# Tuning a minibinder against the helicase RecG

The target is the bacterial ATP-dependent DNA helicase RecG, and the sequence shown may be a single domain of it.

Target sequence: MRASDQASDQASDQASDQVENNKINEILEFCKTPRSRSEIQDYIGIKSRRYFREKILNPLIKGGLLKLTIPDKPTSPKQKYYSNRK

Starting binder: QPPDDLIVTMTYDDLTKTAQDDLITLGKMMAKVLKKEKGITLTVTPKADGITFTLTIPKGVKNGDEIDDNVEKNLEKIAMNQ

Computed backbone of the complex, before any changes:
């Protein structure tokens, strides 16, 4: 099931915050197995590579929610991303 | 304030020599076409086991975001298929 397909019709600010948290949680659950950038981007249905990188992936890494399998080569094409949640 | 031009930096590390050579060749060919057709600059900067591209899309170029995504897609394809 794709994280991006769900009902975003909620009108309240509180519902909007909950939808964003649900999307983040779905990414982190998906990344319990290390995933490539393209796998994560495809999973959440974001078309723009630059938007995904700047607004989704990099903030999750900076916030410590996603880790790198190859931290010394951040832009390696072999790079995968994983969460520490159990 | 963001700049008027769209400037995108794409870095690929941990490349085989073959992938690096292919990216240089494709990057230089794309740079020629982009400059001639759209006035877009694509700078190709090789390094030890990697490469950096700098894409500069001038203000006023139509569909700049789509052009950026297409450039990134083509470059990534080579980097991923090594």
């Amino acid at each position: 099931m794709r994280a991006s397909d769900q009902a975003s019709d909620q009108a309240s600010d509180q519902a909007s915050d909950q939808v964003e948290n649900n999307k983040i949680n779905e990414i982190l659950e998906f990344c319990k197995t290390p995933r490539s950038r393209s796998e994560i981007q495809d999973y959440i249905g974001i078309k723009s590579r630059r938007y995904f990188r700047e607004k989704i992936l990099n903030p999750l890494i900076k916030g410590g929610l996603l880790k790198l399998t190859i931290p010394d080569k951040p832009t390696s094409p072999k790079q995968k991303y994983y969460s520490n949640r159990k | 304030q963001p700049p008027d031009d769209l400037i995108v930096t794409m870095t690929y590390d941990d490349l085989t020599k073959t992938a690096q050579d292919d990216l240089i060749t494709l990057g230089k060919m794309m740079a020629k076409v982009l400059k001639k057709e759209k006035g877009i600059t694509l700078t190709v900067t090789p390094k030890a086991d990697g490469i950096t591209f700098t894409l500069t899309i001038p203000k006023g170029v139509k569909n700049g975001d789509e052009i950026d995504d297409n450039v990134e897609k083509n470059l990534e394809k080579i980097a991923m298929n090594q």

All structures and binding outcomes described here are computational predictions, with no measurements behind them.

## 1. What does D14T do to predicted binding?

Result: D14T is predicted to diminish binding, so the starting design remains the incumbent, the best design so far.

D14 sits in a binder loop, where it rests against target K73 and S76, forming a salt bridge with the lysine and a hydrogen bond with the serine. Threonine can form hydrogen bonds but has no charge, so losing the salt bridge is a likely cost. The candidate cannot be placed reliably on the target, leaving its contacts unknown.

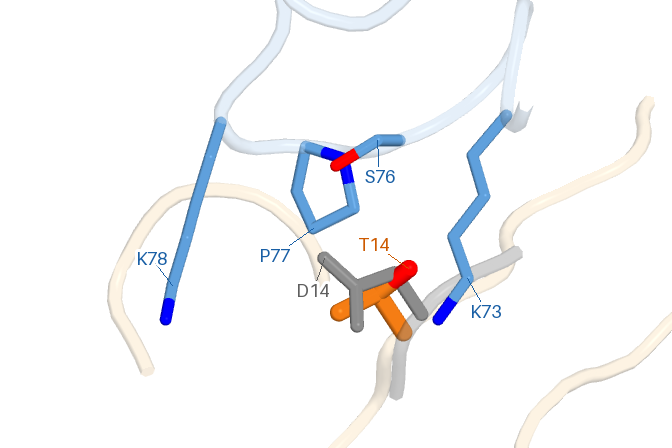
D14T near target K73, S76, P77 and K78, with the old side chain in gray, the new one in orange and target residues in blue. Here and below, any dashes link polar atoms that lie close in one sampled model; the text follows the consensus of the predictions, so the two can differ.

## 2. How does reversing the charge with D14K play out?

Result: The calculation strongly disfavors D14K, and the incumbent keeps its aspartate.

Again, no dependable bound arrangement emerges. A lysine here would put a positive charge beside target K73, turning attraction into repulsion. That could explain why it fares worse than neutral threonine.

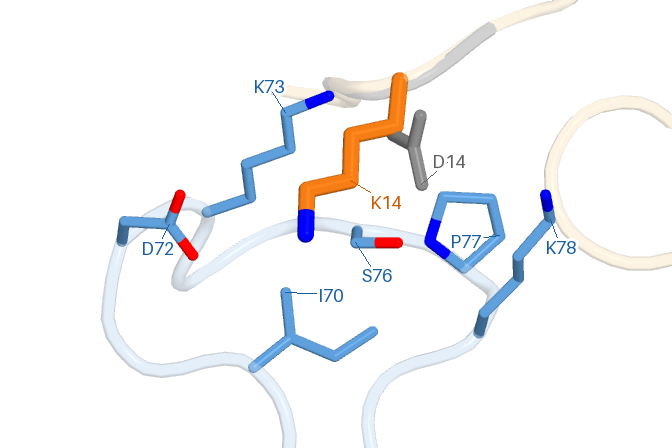
D14K laid onto the earlier design's pose, with target I70, D72, K73, S76, P77 and K78.

## 3. What happens next door with D13S?

Result: Predicted binding is essentially unchanged, and D13S is not carried forward.

D13, on the binder's first strand, pairs backbone to backbone with target T75 and also hydrogen bonds to it through its side chain. Serine preserves both interactions, gives up a further bond from its backbone to T75, and gains one to the backbone of target S76. The even trade suggests that hydrogen bonding matters more here than charge.

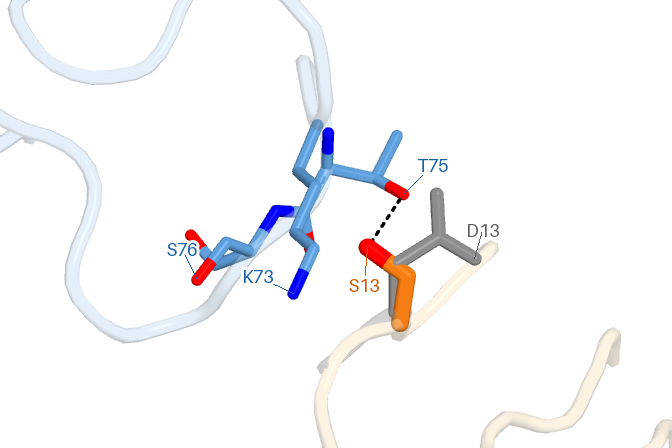
D13S beside target K73, T75 and S76.

## 4. Does A48K make a difference?

Result: A48K is predicted to boost binding, and this candidate becomes the incumbent.

Position 48 lies in a binder loop, and neither alanine nor lysine makes a lasting contact with the target. Lysine may suit the loop or the binder's overall charge balance, but the contacts do not explain the gain.

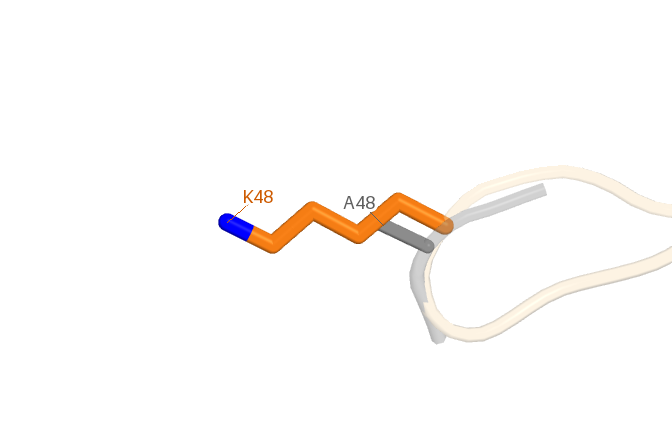
A48K in a binder loop, with no target residue close enough to draw.

## 5. What comes of K73D in the binder's second helix?

Result: K73D is disfavored by the calculation and is set aside.

The binder's K73 lies against target R49. Aspartate keeps that contact and adds a salt bridge, an attractive exchange in isolation. Elsewhere, however, binder V8 loses touch with target R50, while binder D13 loses its contact with target K73 and its backbone pairing with target T75. The new charge pair may shift the binder enough to cost more than it brings.

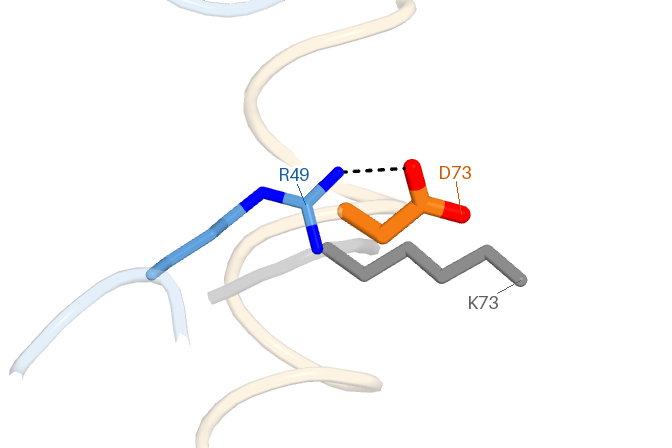
The binder substitution K73D next to target R49.

## 6. How does D65Q fare?

Result: D65Q is predicted to diminish binding sharply, so D65 stays.

In the incumbent, this aspartate on the second helix forms a salt bridge with target R50. Glutamine is longer and neutral, and the candidate has no trustworthy docked structure. The likely lesson is that a merely polar side chain cannot replace the negative charge facing this arginine.

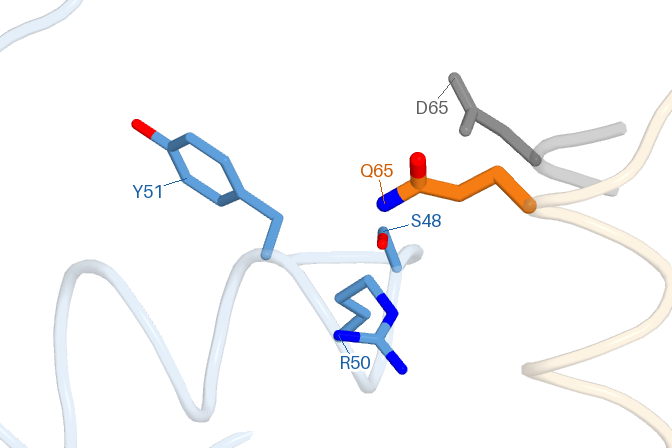
D65Q with target S48, R50 and Y51.

## 7. What is the effect of M10I?

Result: The calculation strongly favors M10I, which joins A48K in the incumbent.

Position 10 is on the binder's first strand, between the interface residues V8 and T11, yet neither methionine nor isoleucine consistently touches the target. Isoleucine branches close to the backbone and generally suits strands, so it may steady the segment that presents those neighbors. This is an inference, since no direct contact accounts for the improvement.

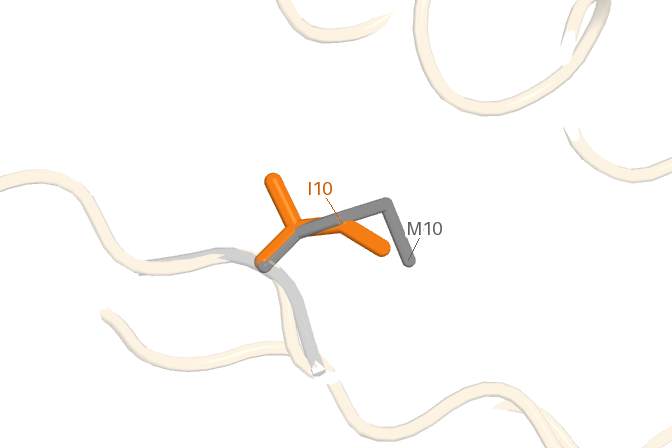
M10I on the binder's first strand, with no target residue within drawing range.

## 8. Where does M29S leave the design?

Result: M29S is predicted to boost binding, and the incumbent now carries M10I/M29S/A48K.

The substitution replaces a long hydrophobic side chain with a small polar one in the binder's first helix. Neither engages the target in a sustained way. The benefit is presumably indirect, and the contacts leave its cause open.

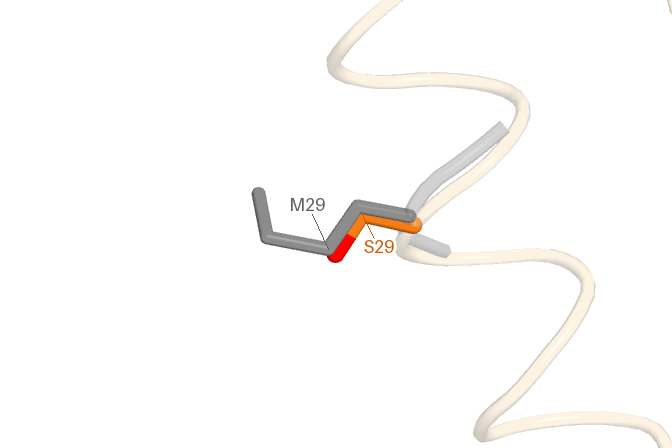
M29S in the binder's first helix, with no target residue near enough to show.

## 9. Does G64A change the picture?

Result: The calculation is indifferent to G64A, and the incumbent retains glycine.

Alanine usually stabilizes a helix better than glycine, and this position is in the second helix, right beside binder D65. But neither residue holds a contact with the target, and any benefit to the helix does not show up in predicted binding.

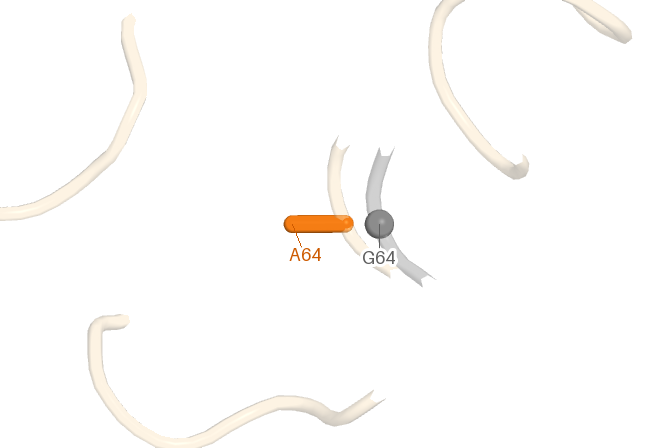
G64A in the binder's second helix, with no target residue close enough to include.

## 10. What follows from swapping acid for amide with D69N?

Result: D69N is strongly disfavored by the calculation and is dropped.

From the second helix, binder D69 forms a salt bridge with target R49 and a hydrogen bond to that residue's backbone. Asparagine bonds instead to target Q41 and the backbone of target K47, and binder M80 loses its contact with target P77. Because the two side chains are so similar in size, the charge is probably what anchors this part of the helix at R49.

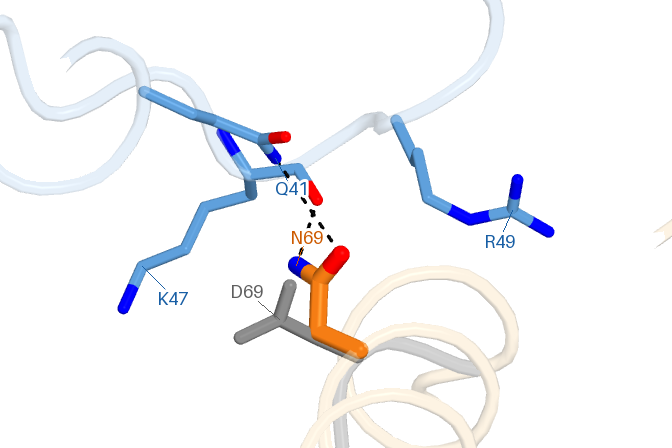
D69N with target Q41, K47 and R49, the old binder laid onto the new pose.

## 11. How does the design respond to L15G?

Result: L15G is predicted to diminish binding, and leucine stays in place.

The binder's loop residue L15 nestles against target P77, whose ring offers a small nonpolar surface. Glycine has no side chain to cover it and may also loosen the loop. The backbone of binder T11 gains a hydrogen bond to target T75, but that apparently does not make up for the lost packing.

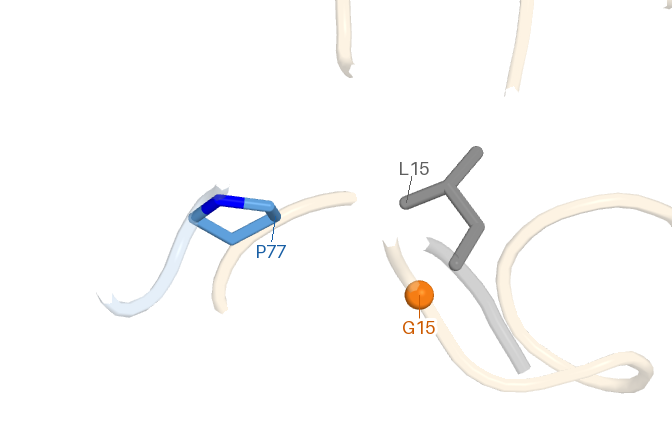
L15G beside target P77.

## 12. What about histidine at position 69, with D69H?

Result: Predicted binding falls steeply with D69H, leaving the incumbent as it is.

Histidine is bulkier than aspartate and cannot supply the negative charge that pairs with target R49. The modelled complex is too uncertain to assign new contacts. Together with D69N, this points to a need for the acid, since both replacements remove it and both fare far worse.

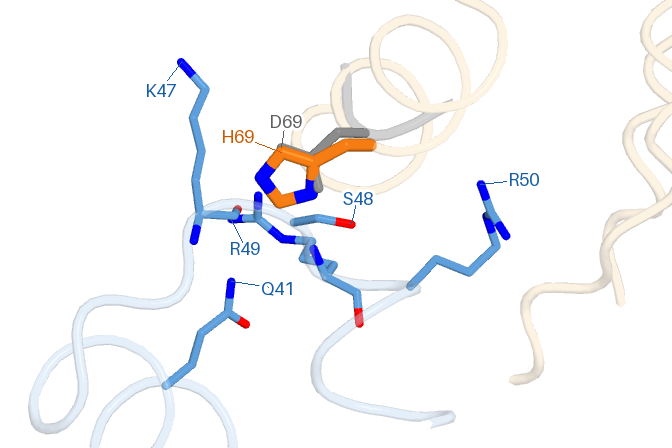
D69H laid onto the earlier design's pose, with target Q41, K47, S48, R49 and R50.

## 13. Does P2N matter to predicted binding?

Result: P2N comes out about level with the incumbent and is not adopted.

Position 2 is in the loop at the binder's N-terminus. Asparagine allows more backbone freedom than proline, but neither has a persistent partner on the target, which fits the lack of change.

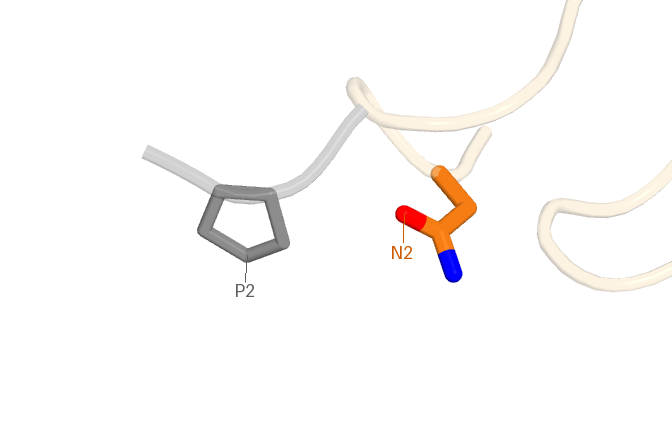
P2N with the old binder laid onto the new pose and no target residue close enough to draw.

## 14. What does an aromatic ring do in L6Y?

Result: The calculation disfavors L6Y, so the incumbent keeps L6.

This leucine on the first strand leans against target R50. Tyrosine maintains the packing and adds a hydrogen bond to the arginine, but the salt bridge between binder D68 and target R50 disappears. The larger ring may compete with D68 for the arginine, trading a charge pair for a less valuable bond.

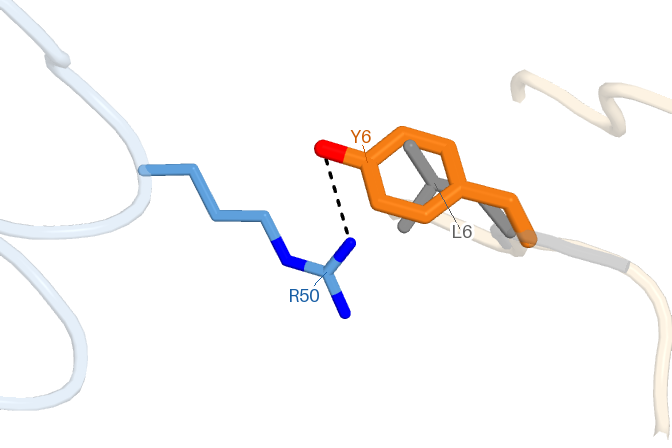
L6Y next to target R50.

## 15. How does E76S compare with the incumbent?

Result: E76S is predicted to diminish binding greatly and is not kept.

Binder E76 reaches from the second helix to form salt bridges with target R37 and R49. Serine has neither the length nor the charge to link these arginines, which probably explains the drop. Where this candidate would sit on the target remains unresolved.

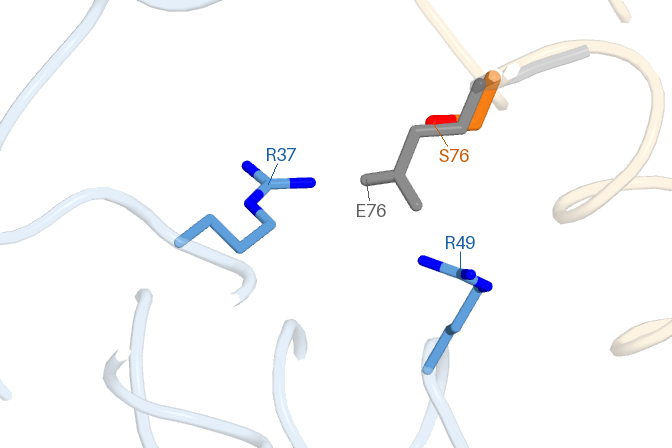
The binder substitution E76S with target R37 and R49.

## 16. What happens when position 13 turns nonpolar with D13L?

Result: D13L is heavily disfavored by the calculation, and aspartate remains.

In the current incumbent, D13 touches target K73 and T75, with hydrogen bonds to the side chain and backbone of T75 and the backbone of target S76. Leucine keeps only the K73 contact and the backbone pairing with T75, and binder T11 also comes away from T75. Since serine was tolerated in the starting design, the loss probably reflects leucine's lack of a hydrogen-bonding group, and perhaps its bulk, more than the missing charge.

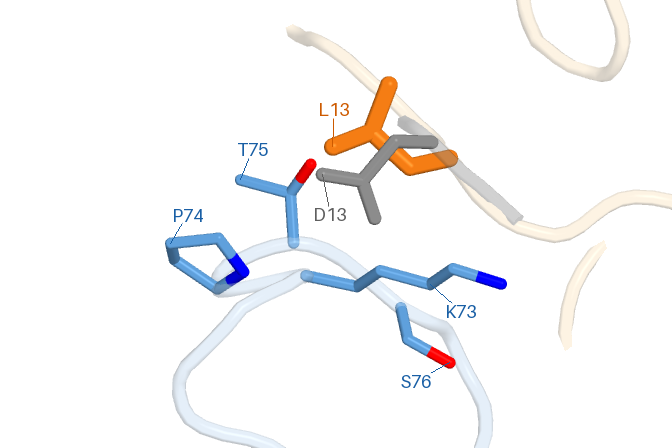
D13L with target K73, P74, T75 and S76.

## What does this target want from a binder?

The best design overall carries M10I/M29S/A48K, and the calculation favors it over the start by a large margin, with a confidently predicted interface.

Final binder: QPPDDLIVTITYDDLTKTAQDDLITLGKSMAKVLKKEKGITLTVTPKKDGITFTLTIPKGVKNGDEIDDNVEKNLEKIAMNQ

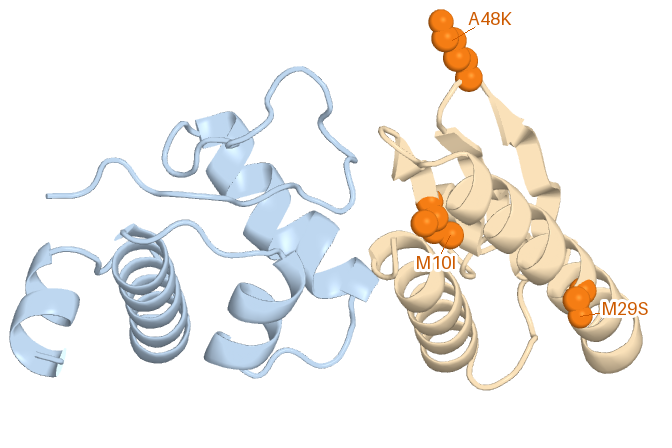
The final complex, with the target in pale blue, the binder in pale orange and the side chains changed by M10I/M29S/A48K as orange spheres.

The predictions favor an acidic helix facing the target's arginines: binder D65 and D68 meet R50, D69 meets R49, E72 meets R53, and E76 spans R37 and R49. Every replacement tried at binder positions 65, 69 and 76 removes the acid and is strongly disfavored. The roles of D68 and E72 are inferred from modelled contacts, as neither was substituted.

Along the target loop from K73 to P77, the predictions favor a small hydrogen-bonding side chain at binder position 13, aspartate at 14 and a hydrophobic residue such as leucine at 15. Further packing comes from binder L6 and V8 on target R50, binder T11 on target T75, binder K73 on target R49 and binder M80 on target P77.

The calculation argues against neutralizing or reversing the salt-bridging acids, putting leucine at position 13, or removing the side chain at 15. It also disfavors K73D and L6Y, which each gain a local bond while losing contacts elsewhere. All the retained substitutions lie at positions without lasting target contacts, so the predictions favor preserving this interface and refining the scaffold that supports it.